Q: The target is 50S ribosomal protein L9 from Mycoplasmatota, possibly just one domain of it: MKKLKSEIDGKKVTLGIQIGQDGKLFGAVTTKQIVEAFEQVHHILIDKKKVELSSDINSVGIYTATVQLHKDIKAQFEVHIIEK

The starting design is this minibinder: SDEEELIILLRSLLRNLIRYFKKNPSSPEAIRLLKKFRKILKNKKNPASFSKEVREGRREFVELIKKTGAKNKFLRRMLQNLEIIFERLEKAAQ

Predicted complex (target, then binder):
């Protein structure tokens, strides 16, 4: 688990999302989308049920995802949301 | 590069705030400042060449949005995202 933490910590994933007419994200960004994008880029499997975001994703920006790997072991990576 | 991504994010945040204020016209002054700020960022690739101008423009914008958008969760989130991006751009300019 500590080895997996070191492989996840400090990584980033970038998602391109459509923007609505009011400048807000069109639709929701789900932990499933984040985990799938992370796997495609970094080839690390993450259980989406173990992921918490720093806040609801409702705008372009940089967010932090926390992965619960074990009772006392957490890893963090960045989620960059850009306009498609 | 990371710096180019940050500038793209910043310009996108500004554009999305303009869209918001056009749909929710509570502050025409905010739209004017946002457009001015986006214009300053146009054709900028090097954080060192614009960090002073960006800090000055950001300060005006942040103060205006704090006055008009304190209770709005969307604007508060956008302000937080701006602060993160500005901090990273200033570090890259050093």
């Amino acid at each position: 688990m500590k080895k997996l933490k070191s492989e996840i910590d400090g990584k980033k994933v970038t998602l391109g999302i459509q923007i609505g007419q009011d400048g807000k994200l069109f639709g929701a960004v789900t932990t499933k989308q984040i985990v799938e994008a992370f796997e495609q880029v970094h080839h690390i499997l993450i259980d989406k049920k173990k992921v918490e975001l720093s806040s609801d994703i409702n705008s372009v920006g940089i967010y932090t995802a926390t992965v619960q790997l074990h009772k006392d072991i957490k890893a963090q990576f960045e989620v960059h949301i850009i306009e498609k | 590069s990371d710096e180019e991504e940050l500038i793209i994010l910043l310009r996108s945040l500004l554009r999305n705030l303009i869209r918001y204020f056009k749909k929710n016209p509570s502050s025409p002054e905010a739209i004017r400042l946002l457009k001015k700020f986006r214009k300053i960022l146009k054709n900028k690739k090097n954080p060192a060449s614009f960090s002073k101008e960006v800090r000055e423009g950001r300060r005006e914008f942040v103060e205006l949005i704090k006055k008009t958008g304190a209770k709005n969760k969307f604007l508060r989130r956008m302000l937080q995202n701006l602060e993160i991006i500005f901090e990273r751009l200033e570090k890259a300019a050093q």

A: Every structure and binding effect discussed here, however plausible, is computed rather than measured.

Q: What does Arg15→Lys/Phe74→Arg/Ile85→Val in the binder do to affinity?

A: It lowers predicted affinity, so the starting sequence remains the working design. On helix 1, Lys15 keeps the salt bridge to target Glu83, though nearby binder Arg19 loses contact with target Gly23. On helix 4, Phe74 lies against target Gly23, Lys24 and Asn58, whereas Arg74 keeps only Lys24 and adds a hydrogen bond to the target's Asp22 backbone. Position 85 grazes target Ile62 either way. Reduced packing may be the cost, but no single substitution can be blamed.

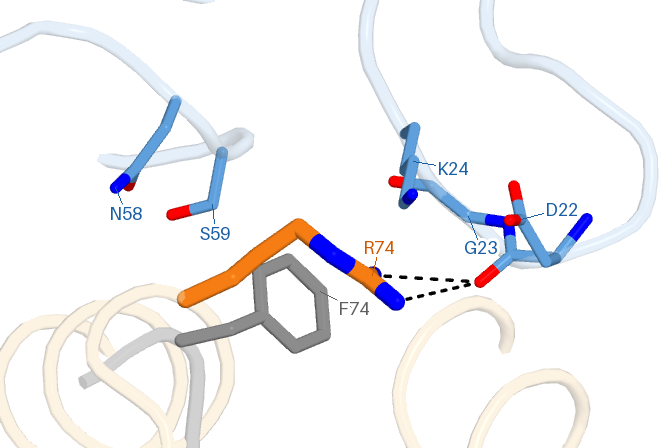
Phe74→Arg near target Asp22, Gly23, Lys24 and Asn58, with the old side chain gray, the new one orange and target residues blue. Only one of the repeated predictions is pictured each time, with dashes for its possible hydrogen bonds; the text goes by what most predictions agree on, which may be fewer bonds.

Q: Does Leu9→Val damage the interface?

A: Yes, binding is predicted to suffer, and leucine stays. Leu9, on helix 1, rests against Ile62 and Ile82 on the target's strands. Valine touches target Gly61 and Ile82 but misses Ile62, which suggests it is too short to span this hydrophobic patch.

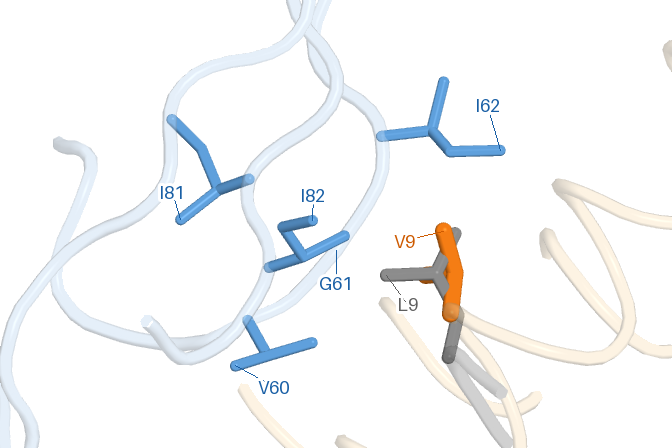
Leu9→Val beside target Gly61, Ile62 and Ile82.

Q: Is Leu9→Tyr likely to strengthen binding?

A: Yes, binding is predicted to improve, and this becomes the working design. Tyrosine keeps both isoleucine contacts and also reaches target His80, packing against it and forming a hydrogen bond. A large ring with a polar tip plausibly suits a hydrophobic patch bordered by histidine. Elsewhere, binder Arg77 gains a salt bridge to target Asp56, while binder Asp2 loses one to target Lys12.

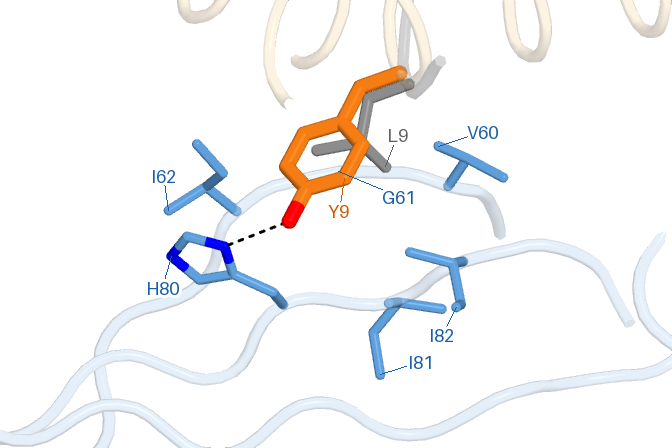
Leu9→Tyr beside target Ile62, His80 and Ile82.

Q: Does the Phe37→Leu/Arg77→Asp/Asn81→Gln variant bind more tightly or more loosely than the working design?

A: More tightly, by prediction, and all three substitutions are carried forward. On helix 4, Asn81 hydrogen-bonds to target Ser59, Tyr63 and the Val60 backbone. The longer glutamine instead lies against target Gly61 and Tyr63 and bonds to the Ile62 backbone. Asp77 hydrogen-bonds to target Asn58 but puts a like charge beside target Asp56, whose salt bridge passes from binder Arg77 to Lys73. Position 37, on helix 2, has no lasting target contact either way. The glutamine's fit and the replacement bridge may outweigh the repulsion, but their effects cannot be separated.

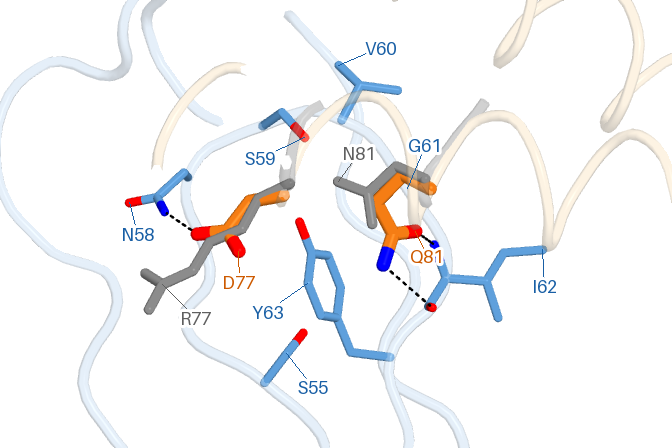
Asn81→Gln and Arg77→Asp with target Asn58, Gly61, Ile62 and Tyr63.

Q: Tell me what Tyr9→Ile/Arg15→Asn/Asn16→Arg does to affinity.

A: It lowers predicted affinity sharply, and the variant is dropped. Along helix 1, Ile9 touches target Val60 and Ile82 but lacks tyrosine's hold on Ile62 and His80. Asn15 gives up the salt bridge to target Glu83, as does binder Arg19. Arg16 gains a bond to the target's Gly23 backbone while losing Ile19. Weakening two attachment sites at once could explain the large decline.

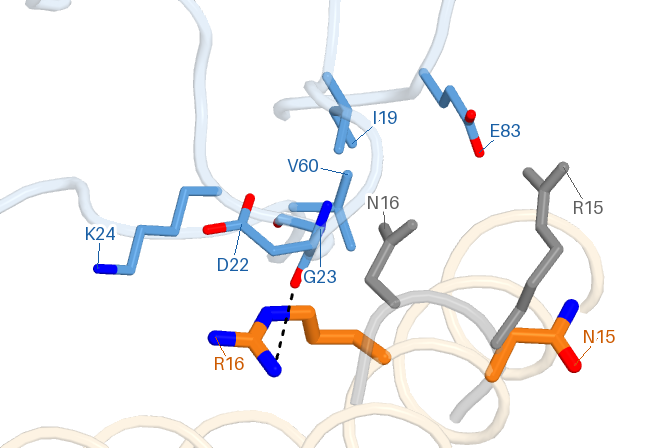
Asn16→Arg and Arg15→Asn with target Ile19, Gly23 and Glu83.

Q: Would Tyr20→Phe/Ile84→Thr/Arg88→Met harm the interface?

A: Yes, modelled binding weakens, so none is kept. Phe20, on helix 1, preserves the backbone bond with target Asp22 and the packing against Lys24. On helix 4, position 84 only brushes target Ile62 before and after. Met88 still leans on that isoleucine but cannot replace arginine's salt bridge to target Glu78. That loss is the likeliest cause, though it is not isolated here.

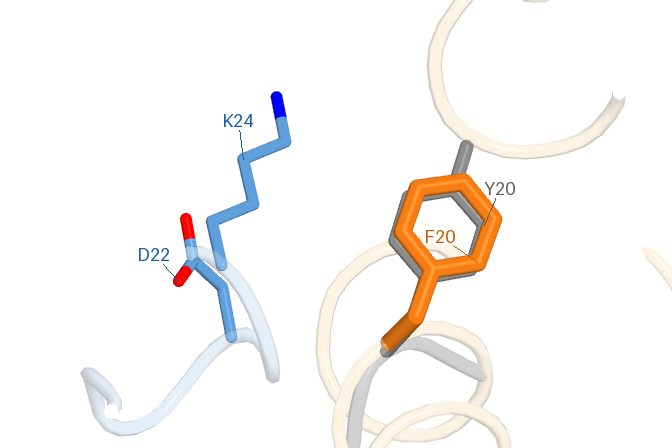
Tyr20→Phe next to target Asp22 and Lys24.

Q: Is Glu5→Asp likely to tighten binding?

A: No, it is predicted to be neutral, and Glu5 stays. The shorter aspartate, early in helix 1, loses the salt bridge to target Lys12, implying that this bridge contributes little.

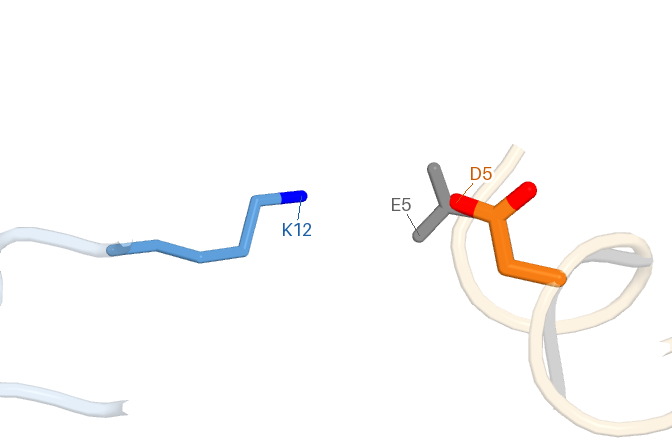
Glu5→Asp with target Lys12.

Q: Is binding tighter or looser with Tyr9→His/Leu13→Tyr/Tyr20→Arg?

A: Much looser in the prediction, so the working design stands. There, Tyr9 covers target Ile62, His80 and Ile82, Leu13 meets target Val60, and Tyr20 meets target Asp22 and Lys24. With all three helix 1 residues replaced, the binder cannot be placed reliably on the target, so there are no new contacts to explain the result.

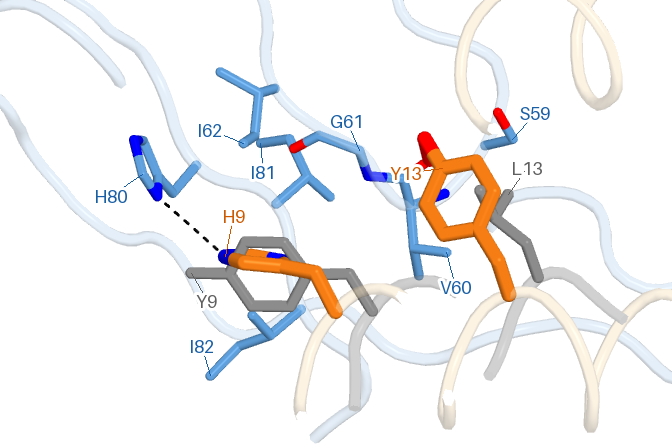
Tyr9→His and Leu13→Tyr with target Val60, Ile62, His80 and Ile82.

Q: How does Glu5→Gln/Leu13→Asn/Arg15→Trp affect affinity?

A: Computed affinity falls a long way, and these helix 1 substitutions are discarded. Gln5 loses the bridge to target Lys12, and Trp15 loses the one to target Glu83 without finding another partner. Asn13 still touches target Val60 and bonds to its backbone, but puts a polar group where leucine offers a hydrophobic one. Since the Lys12 bridge seems dispensable, positions 13 and 15 are the stronger suspects.

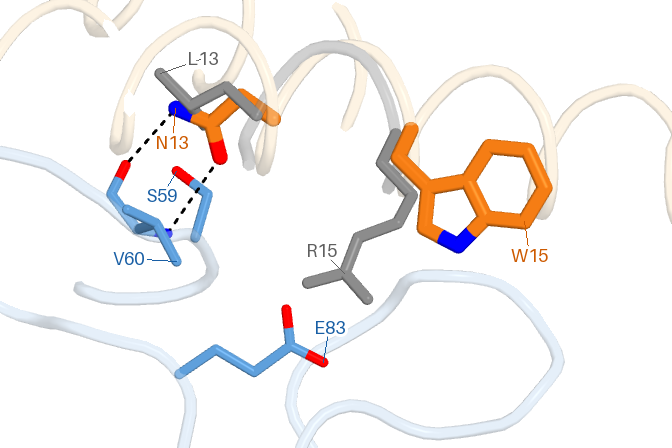
Leu13→Asn and Arg15→Trp with target Ser59, Val60 and Glu83.

Q: Does Tyr20→Arg/Lys23→His/Asp77→Tyr damage the interface?

A: Yes, binding is expected to suffer, and the variant is set aside. Facing a target loop, Arg20 trades the backbone bond with target Asp22 for one to Gly23, while His23 keeps target Asp22 but loses Gln21. Tyr77 lies against target Asp56 and Asn58, removing the like-charge pairing but also the hydrogen bond. Binder Lys73 loses its salt bridge too. Together, these losses may outweigh the added packing.

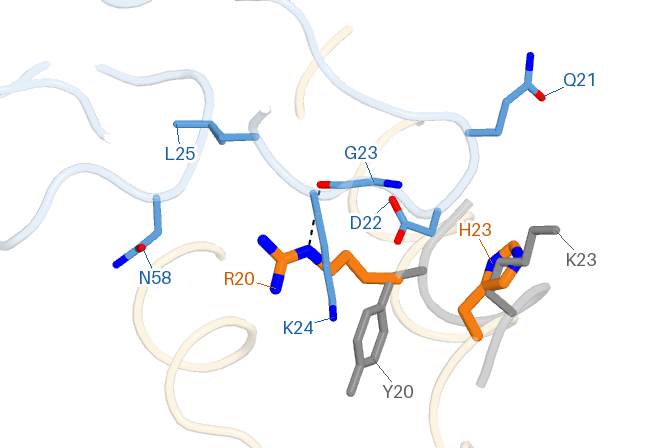
Tyr20→Arg and Lys23→His along target Gln21, Asp22, Gly23 and Lys24.

Q: Is Leu6→Asp/Lys23→Arg/Arg88→Glu likely to strengthen binding?

A: No, predicted binding is far weaker, and nothing is carried forward. In the working design, Leu6 on helix 1 grazes target Ile62, Lys23 touches target Gln21 and Asp22, and Arg88 pairs with target Glu78. The variant's placement is too uncertain to give contacts. Glu88 might repel target Glu78, and Asp6 might sit poorly by a hydrophobic surface, but both ideas are conjecture.

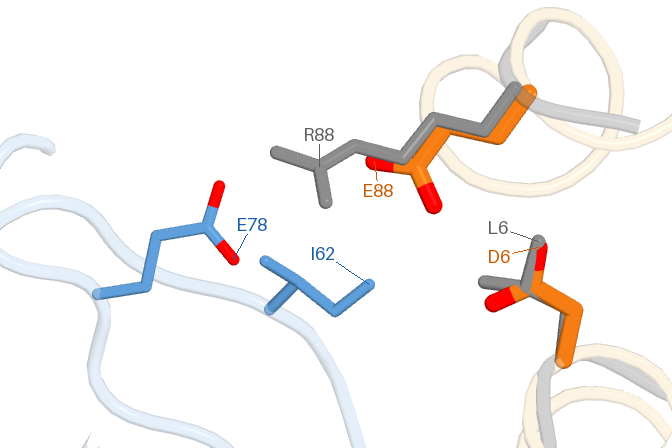
Arg88→Glu and Leu6→Asp laid onto the working design's pose, with target Ile62 and Glu78.

Q: Does Leu13→Ile/Arg19→Ala/Phe74→Lys bind more tightly or more loosely than the working design?

A: Neither; it is predicted to bind about as well and is not adopted. Ile13 keeps the hydrophobic contact with target Val60, and Lys74 lies against target Lys24 and Asn58 as phenylalanine does. Ala19, on helix 1, loses the bridge to target Glu83 and only skims the loop around Gly23. Either that bridge is expendable, or new helix 4 contacts, such as binder Ile85 against target Ile62, compensate.

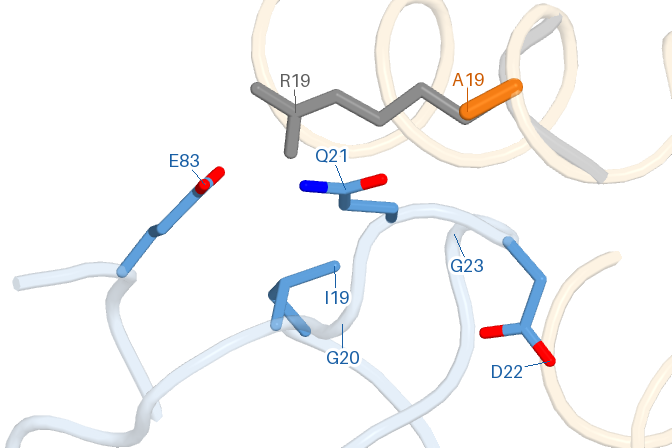
Arg19→Ala with target Gln21, Asp22, Gly23 and Glu83.

Q: Tell me what Phe50→Tyr does to affinity.

A: It leaves predicted affinity about the same, and Phe50 stays. Neither side chain makes lasting contact with the target from this binder loop, so the added hydroxyl presumably has nothing to contribute.

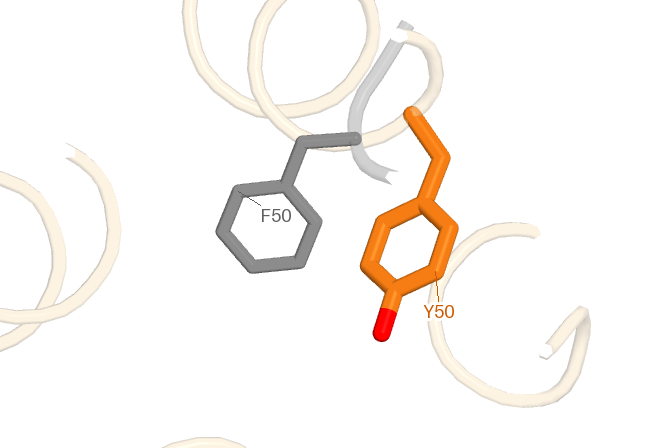
Phe50→Tyr, with no target residue close enough to be drawn.

Q: Would Ser12→Ala/Arg15→Asp/Phe74→Tyr hurt the interface?

A: Yes, predicted binding weakens, so the working design is unchanged. On helix 1, Ala12 loses serine's hydrogen bond to target Glu83 and only brushes Val60, while Asp15 loses the salt bridge to that same glutamate. Tyr74 keeps phenylalanine's contacts with target Lys24 and Asn58, so the lost hold on Glu83 is the likelier cause.

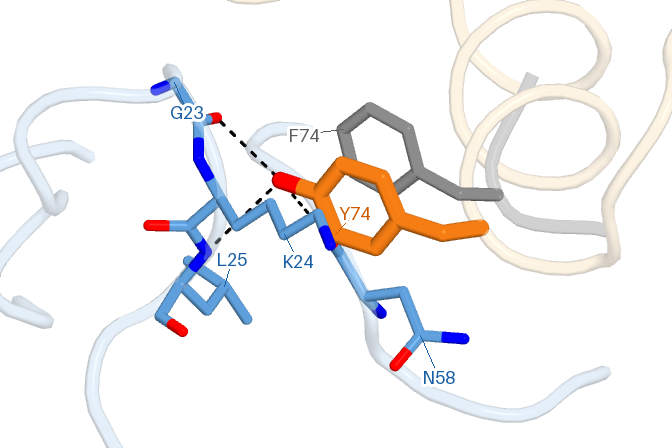
Phe74→Tyr with target Gly23, Lys24 and Asn58.

Q: Is Tyr20→Asn likely to strengthen binding?

A: No, it is expected to be neutral, and tyrosine stays. Asparagine loses the ring's contact with target Lys24 but still hydrogen-bonds to the target's Asp22 backbone, which suggests the ring is optional.

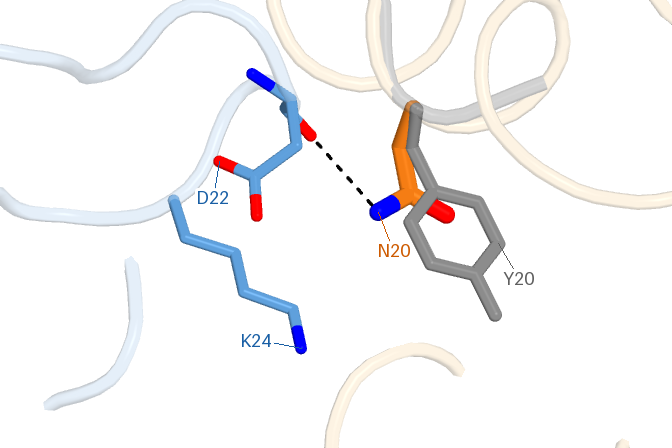
Tyr20→Asn next to target Asp22 and Lys24.

Q: Does the Glu5→Arg variant bind more tightly or more loosely?

A: Neither; modelled binding is about the same, and it is not adopted. Arginine replaces the salt bridge to target Lys12 with a close pairing of like charges, again suggesting that this contact matters little.

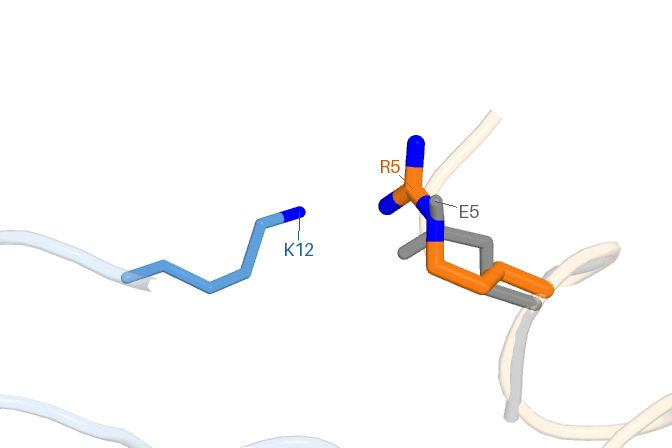
Glu5→Arg with target Lys12.

Q: Which design is best overall?

A: The one carrying Leu9→Tyr/Phe37→Leu/Arg77→Asp/Asn81→Gln, which has a confidently modelled interface and is predicted to bind far better than the start: SDEEELIIYLRSLLRNLIRYFKKNPSSPEAIRLLKKLRKILKNKKNPASFSKEVREGRREFVELIKKTGAKNKFLRDMLQQLEIIFERLEKAAQ

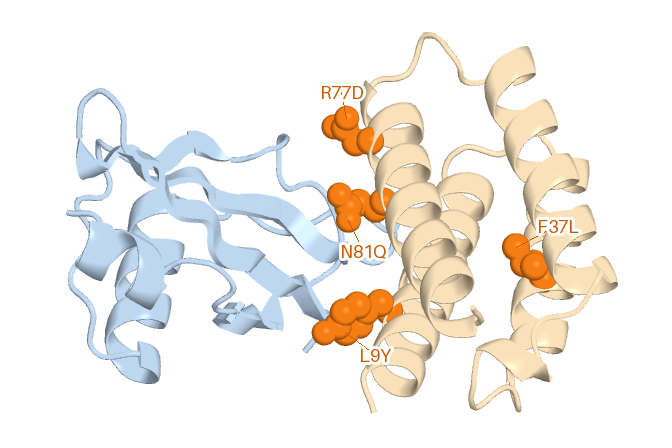
The final complex, with the target pale blue, the binder pale orange and the side chains that differ from the start as orange spheres.

Q: What does this target want from a binder?

A: The predictions favor helices 1 and 4 covering the target's hydrophobic patch of Val60, Ile62 and Ile82, with polar contacts around it. The clearest preference is tyrosine at binder position 9, which also reaches target His80. Leucine or isoleucine appears to suit position 13. Binder Gln81, against the target's strand, and Asp77, beside target Asn58, are favored as a set with Leu37.

Arginines at 15 and 88 pair with target Glu83 and Glu78, and every variant replacing either fares worse, though always alongside other substitutions. Binder positions 5 and 50 look tolerant, and 20 accepts asparagine. The predictions argue against valine at 9 and, less directly, against isoleucine or histidine there, asparagine or tyrosine at 13, and acidic side chains at 6, 15 or 88.